Target, a putative PIN-family toxin component of a toxin-antitoxin system from Actinomycetes: MRRVLVDTNVVVSALIFPGSRPARALWTVIETERLVLTQWILDELRDVVGRKWPDRLSALDLFLGTVGYELLDAGSPGVEVRDVDDQRILDAAISGNVDVIVTGDKDFFALEIDRPLILTARDYLDSVAHQ

Starting design, a 91-residue minibinder: RKILSAKIQRFENPRGNIVVIEKTVEDDDGEPESTFWVFPIRVGDDDDDDPLDVRVRSATLKNGRLTPSEEILHLKSKEELDRVVEDIINN

Folding the sequences together gives this model.
């Protein structure tokens, strides 16, 4: 069972826009993989949902409590990326031996690394459809 | 109990299909009680009439307390699963 990290926007899309491709990807991860999150992602989720969709904060709590996740430890500095938040995610994922990152953030796709595998929601869904 | 909202989402994927239900009811004290259910639908079953075991995960939020639960439903068919889902939404 692979350890798959999803970024904040994937979780927000699943919670707020259930018909979206990120929502399908997240639920496929939850059903067939091991969902991995960082404390940064949890904090950002609460901040974004609380600011933009405060009525959905209870749904966020229900979602996280129902599906569960592995909380990933902070990582050590390594491969450099431009954005500080992306750097935190990448460092944790590499240090924690995460198998896959599902994200739409272009900064991750410029990296020349073998692991973790970095996929958009679309590419993730395509990859599991052929297994 | 009075149903305040009920929402169902279905996701069909080659490796696994799931049904997600979010329901809010008003309890006897007039306070909202919200529950999430996740029902996996097995991929690869050849006959919808075959018996199936479904691991259902859920959590209920009431008065700030989150109570998770997990059970295995021993169902006679996919049709019975559909009835369980429908009963949750309507009752």
């Amino acid at each position: 069972m692979r350890r798959v990290l999803v970024d904040t926007n994937v979780v927000v899309s699943a919670l707020i826009f259930p018909g979206s491709r990120p929502a399908r990807a997240l639920w496929t991860v939850i059903e067939t993989e091991r969902l991995v999150l960082t404390q940064w992602i949890l904090d950002e989720l609460r901040d974004v949902v609380g600011r933009k969709w405060p009525d959905r904060l209870s749904a966020l709590d229900l979602f996280l409590g129902t599906v569960g996740y592995e909380l990933l430890d902070a990582g050590s500095p390594g491969v450099e990326v431009r954005d500080v938040d992306d750097q935190r995610i990448l460092d944790a994922a590499i240090s924690g031996n995460v198998d896959v990152i599902v994200t739409g953030d272009k900064d991750f796709f410029a990296l020349e690394i073998d692991r973790p595998l970095i996929l958009t929601a679309r590419d993730y869904l395509d990859s599991v459809a052929h297994q | 109990r009075k149903i305040l909202s009920a929402k169902i989402q279905r996701f069909e994927n080659p490796r696994g299909n799931i049904v997600v239900i979010e329901k809010t009811v008003e309890d006897d004290d007039g306070e909202p009680e919200s529950t999430f259910w996740v029902f996996p639908i097995r991929v690869g079953d050849d006959d919808d009439d075959d018996p199936l075991d479904v691991r259902v995960r859920s959590a209920t939020l009431k008065n700030g307390r989150l109570t998770p639960s997990e059970e295995i439903l021993h169902l006679k068919s996919k049709e019975e699963l559909d009835r369980v889902v429908e009963d949750i939404i309507n009752n």

The site was a mostly helical face of the target, covered by the binder's β-strands. Binder residues F11, I18, V20 and V38 gathered around the target's W27, while F36, A59, L61 and L66 covered a patch formed by the target's L62, F63 and T66. Binder E22 made a salt bridge with target R56.

All structures and binding outcomes described here were computational predictions, and none came from an assay. Each variant was compared with the template, the best design up to that point.

## Variant 1: A59K

Binder A59, on strand 4, rested against target T66. A59K probably left the binder holding the target far less tightly, and it was dropped. No reliable bound structure emerged, but a long, charged lysine may not have fitted where a methyl group had sat.

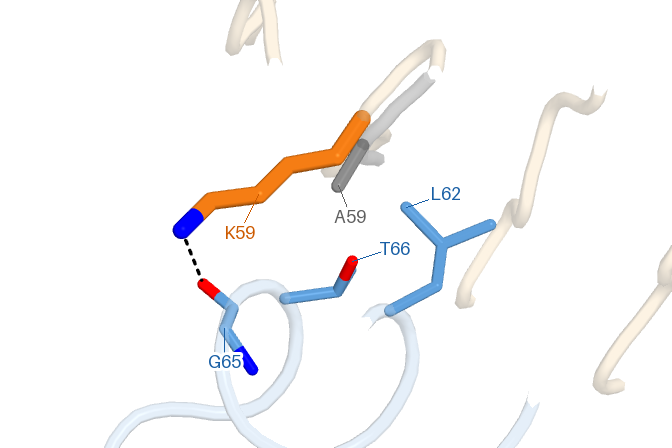
A59K beside target L62, G65 and T66, with the old side chain gray, the new one orange and target residues blue. Dashes in these pictures mark polar contacts in a single prediction; the text follows the consensus of the predictions, so the two can differ.

## Variant 2: R15D

R15, in a binder loop, lay against target V128 and Q131 and hydrogen-bonded to the latter. Put simply, R15D was predicted to make the binder stick less tightly. The aspartate found no lasting partner, and neighboring P14 lost target A129. The shorter side chain probably could not hold the loop against the target's C-terminal end.

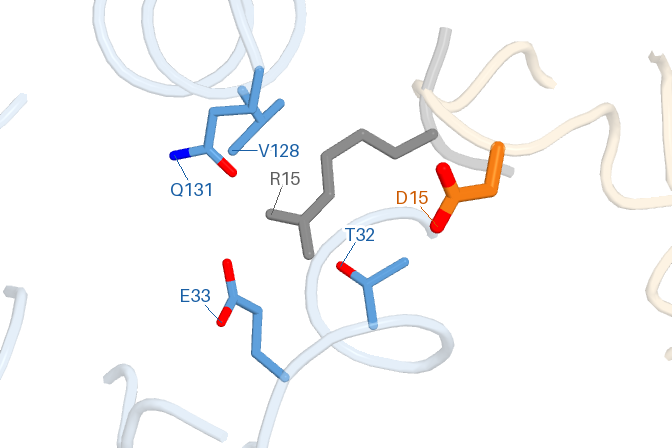
R15D with target T32, E33, V128 and Q131.

## Variant 3: V20M

Binder V20, on strand 2, touched target W27. Relative to the template, V20M weakened the modelled association. Methionine still reached W27, and binder A59 and L66 picked up target G65 and D61, but loop residues P14 and R15 lost target A129 and V128. The extra length may have shifted how the binder sat.

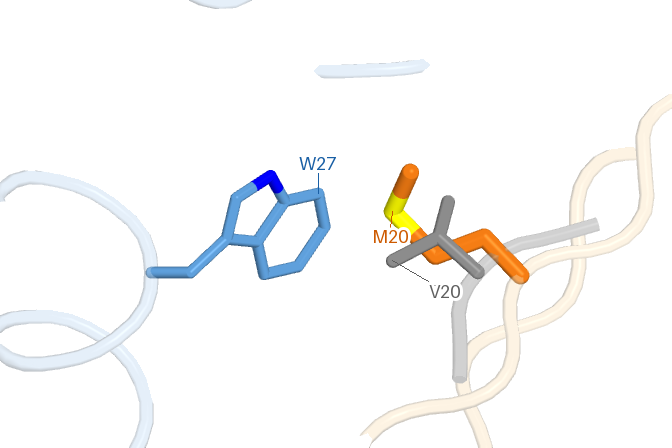
V20M next to target W27.

## Variant 4: R57A

Binder R57, on strand 4, hydrogen-bonded to the backbone of target V67. After R57A, the predicted affinity was much lower. Alanine only grazed target T66 and could not replace that bond, which suggested that the arginine was an important polar anchor.

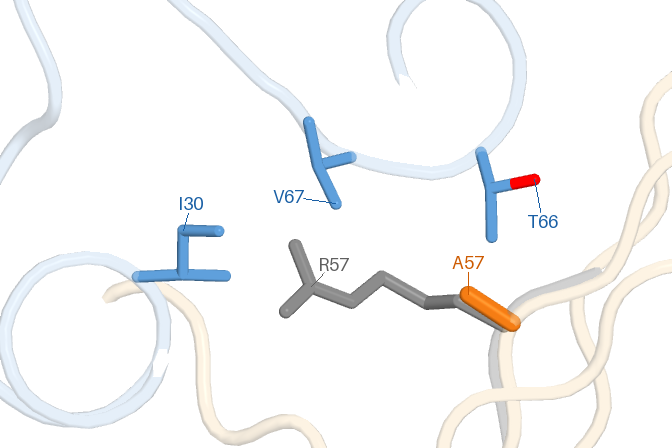
R57A with target I30, T66 and V67.

## Variant 5: P14I

P14, in the binder loop, leaned on target A129. With P14I, binding was expected to be about as tight, and the template kept its proline. Isoleucine met target T28 and V128 and made a backbone hydrogen bond to T28, while binder N13 gained contacts with W27 and T28. Binder Q9 lost target P18, however, and R15 lost V128 and its bond to Q131, so gains and losses may have cancelled.

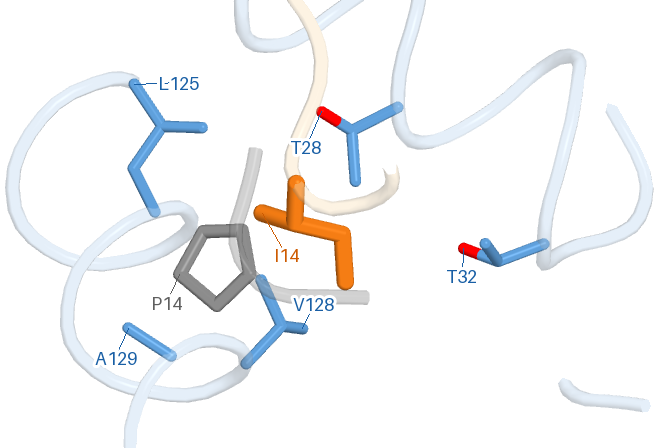
P14I among target T28, T32, L125, V128 and A129.

## Variant 6: L61H

Binder L61, on strand 4, covered target S58 and L62. In short, L61H made the binder stick less tightly in the prediction. Histidine kept L62 but not S58, and its flat, polar ring was probably a poorer match for this surface than leucine.

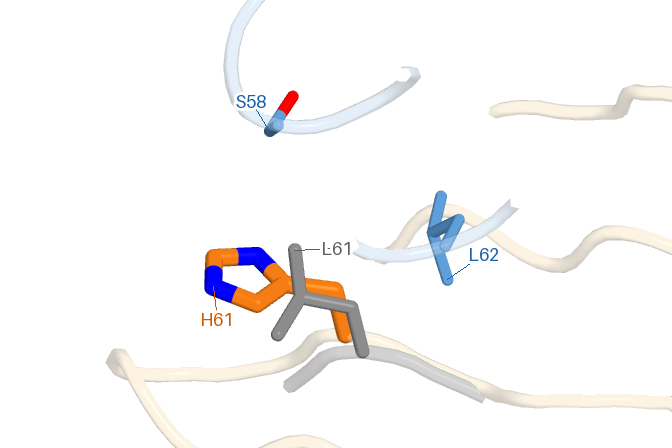
L61H beside target S58 and L62.

## Variant 7: V20F

This mutation put an aromatic ring in place of the binder valine that touched target W27. Compared with the template, V20F greatly weakened the computed association. The binder could not be placed with confidence. Taken with V20M, this suggested that there was little room beside W27 for anything larger than valine.

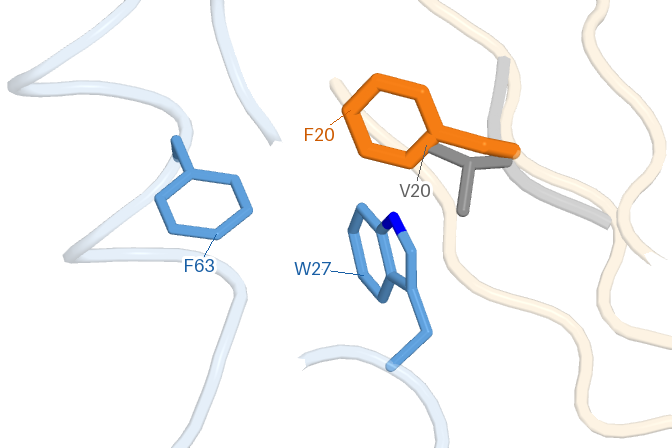
V20F with target W27 and F63.

## Variant 8: A59L

Here leucine replaced the binder alanine facing target T66. After A59L, the expected affinity was far lower, and there was no dependable bound structure to inspect. Since a hydrophobic replacement and a charged one both fared badly, size was the likelier problem at position 59.

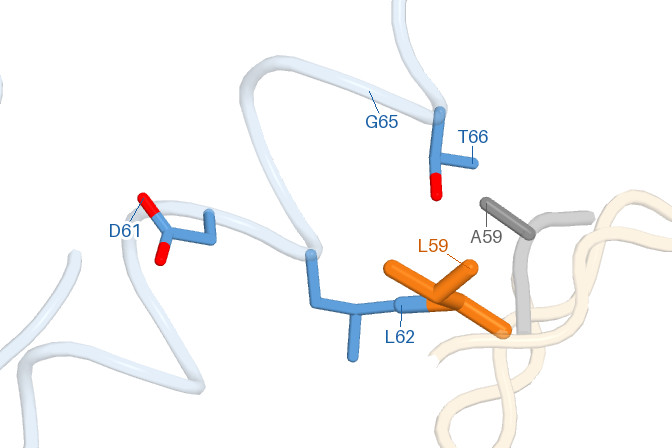
A59L near target D61, L62, G65 and T66.

## Variant 9: F36M

Binder F36, on strand 3, sat against target L62, F63 and T66. F36M was predicted to leave the binder gripping the target more tightly, and it entered the template. Methionine touched the same residues, so the contacts alone did not explain the gain. Its flexible chain may have settled into the patch more easily than a rigid ring.

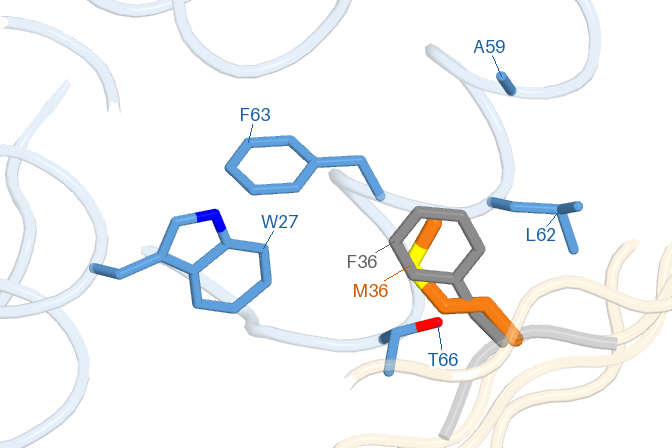
F36M among target W27, A59, L62, F63 and T66.

## Variant 10: L66Y

Binder L66, on strand 5, made a hydrophobic contact with target L62. Simply put, L66Y made the modelled binder stick far less tightly. Tyrosine lay on target G65 instead and hydrogen-bonded to its backbone, while binder L61 lost L62 and V38 lost target T66. The new bond apparently could not repay the disturbed packing.

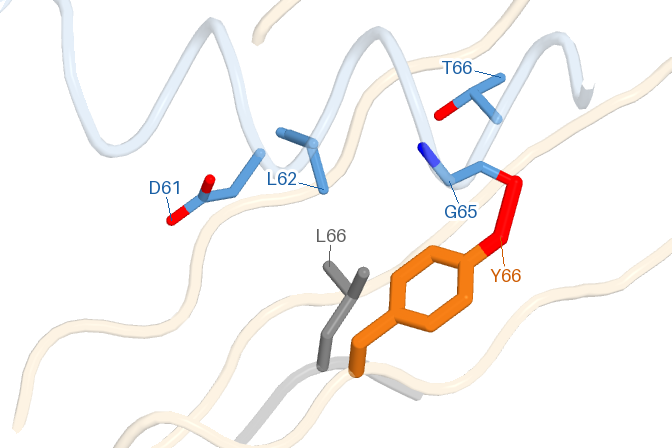
L66Y with target D61, L62, G65 and T66.

## Variant 11: K7R

Binder K7, on strand 1, held a positive charge near that of target R56. Relative to the template, K7R hardly altered the predicted association and was not kept. Arginine left the same charge near R56, so any repulsion presumably remained.

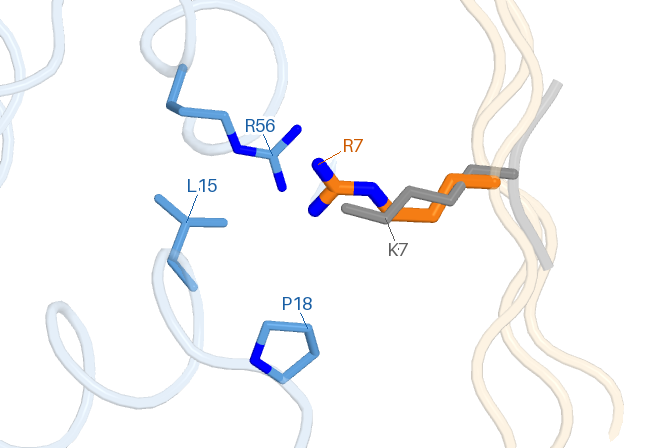
K7R near target L15, P18 and R56.

## Variant 12: P68K

Binder P68, on strand 5, only brushed target G65. After P68K, the computed affinity was about the same, and the template stood. Lysine made fuller contact with G65, but binder P14 lost target A129 and R15 lost its hydrogen bond to Q131, perhaps offsetting any benefit.

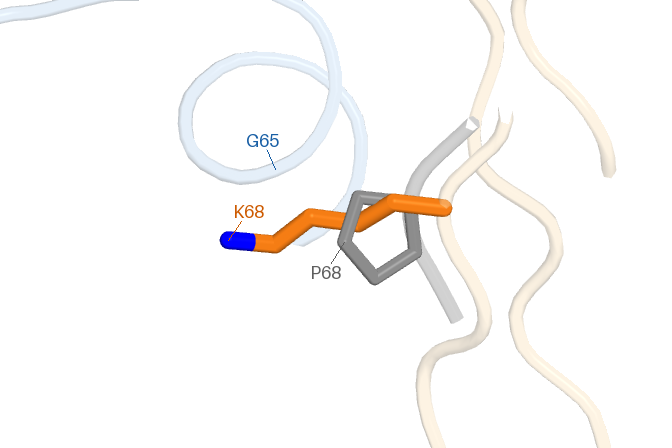
P68K beside target G65.

## Variant 13: P40S

Binder P40, on strand 3, scarcely reached target E31. P40S probably left the binder bound more tightly, according to the prediction, and it joined F36M in the template. The serine hydrogen-bonded to E31. Giving that carboxylate a donor, which proline lacks, was the likely benefit, though removing proline may also have eased the strand.

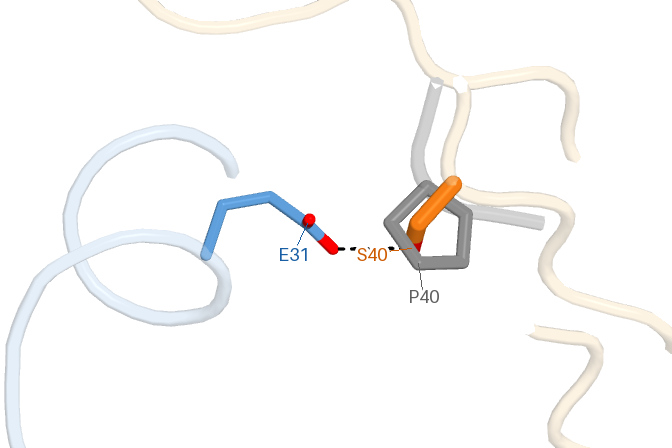
P40S next to target E31.

## Variant 14: I18S

Binder I18, on strand 2, lay against target W27 and E31. Put simply, I18S was predicted to make the binder stick more tightly, and it was carried forward. Serine gave up W27 but stayed against E31 and hydrogen-bonded to it. Elsewhere, binder V38 lost target T66 and L61 lost target L62. Another hydroxyl beside the glutamate seemed to be worth more than the lost packing.

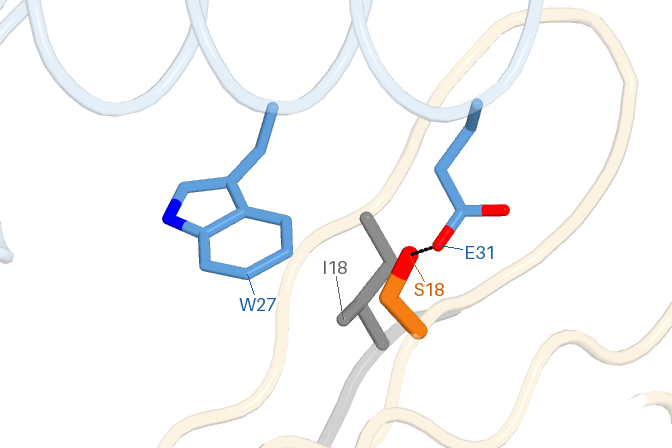
I18S with target W27 and E31.

## Variant 15: S18K

The binder's new S18 touched target E31 and hydrogen-bonded to it. Against the template, S18K sharply weakened the modelled association. This happened even though lysine formed a salt bridge with E31 and reached W27, and binder L61 regained target L62. Binder N13 traded packing on target T28 for a hydrogen bond, and P14 lost target V128. The contacts did not readily explain so large a drop. As serine outdid both isoleucine and lysine, the position may have favored a small side chain.

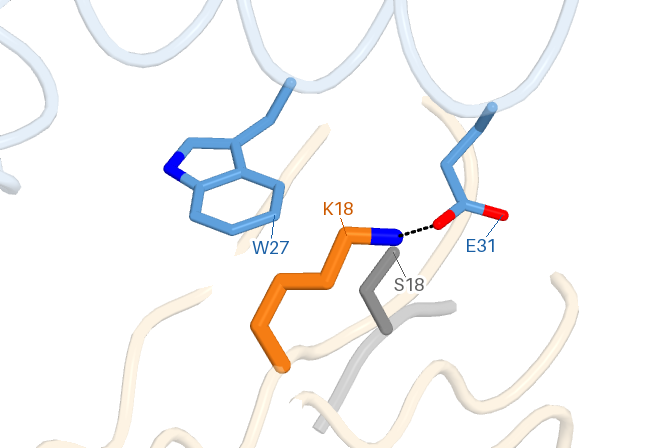
S18K with target W27 and E31.

## Variant 16: R15L

In the current template, binder R15 rested on target T32. After R15L, the predicted affinity was essentially unchanged, and arginine was retained. Leucine also rested on T32, suggesting that this contact did not need a charge.

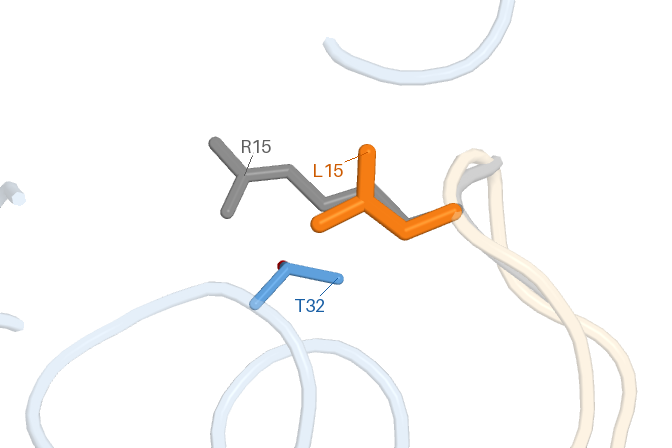
R15L beside target T32.

## Variant 17: R15E

This mutation reversed the charge of the same binder arginine on target T32. R15E was expected to leave binding about as tight, and it was not adopted. Glutamate kept the T32 contact. Negative charge alone was therefore an unlikely explanation for the earlier R15D result, which may have reflected aspartate's shorter reach or the loop's different contacts in that template.

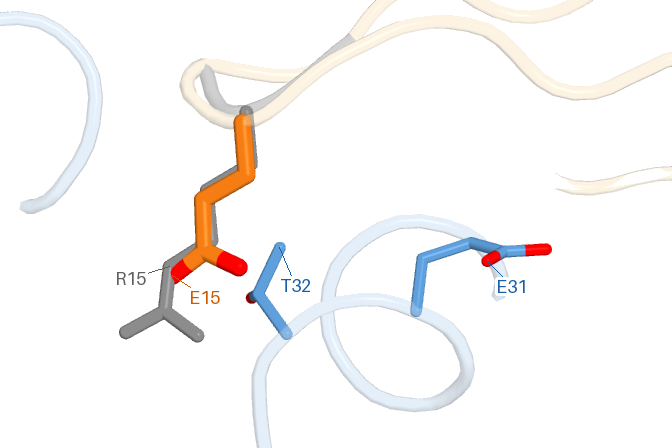
R15E near target E31 and T32.

## The resulting design

The best design was F36M+P40S+I18S: RKILSAKIQRFENPRGNSVVIEKTVEDDDGEPESTMWVFSIRVGDDDDDDPLDVRVRSATLKNGRLTPSEEILHLKSKEELDRVVEDIINN

It was predicted to bind far better than the starting design, and its interface was modelled with confidence. Binder R57, initially bonded to the backbone of target V67, now formed a salt bridge with target E31 alongside the hydrogen bonds from S18 and S40.

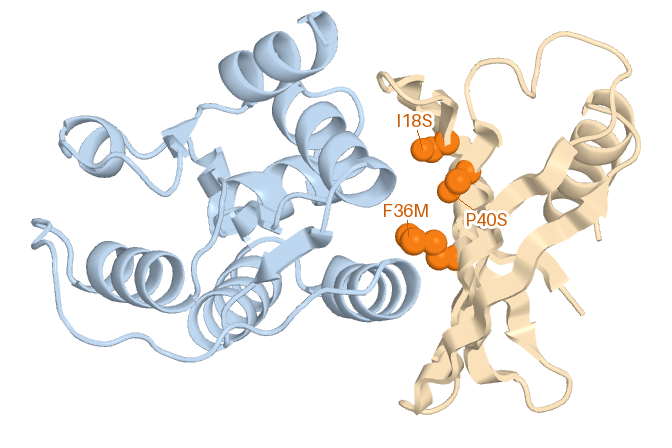
The final complex, with the target pale blue, the binder pale orange and the side chains changed by F36M+P40S+I18S as orange spheres.

## What the target wanted

The predictions favored a closely fitted hydrophobic surface with polar partners for target E31. Binder F11, V20 and V38 covered target W27, and valine did better at position 20 than either larger residue. On the target's patch around L62, F63 and T66, the preferred binder residues were a flexible methionine at 36, a small alanine at 59 and leucines at 61 and 66. Around E31, the predictions favored small hydrogen-bond donors at 18 and 40, together with arginine at 57. Binder E22 kept its salt bridge with target R56, although it was never varied, and neither were F11 and V38.

Binder positions 7, 14 and 68 tolerated the replacements tried without benefit, and position 15 accepted leucine or glutamate once it faced target T32. The changes to avoid were added bulk at 20 or 59, lysine at 18, polar rings at 61 or 66, trimming R57 to alanine and, in the starting design, aspartate at 15. A new hydrogen bond or salt bridge did not by itself improve predicted binding: it helped when supplied by a small serine, but not when it came with tyrosine at 66 or lysine at 18.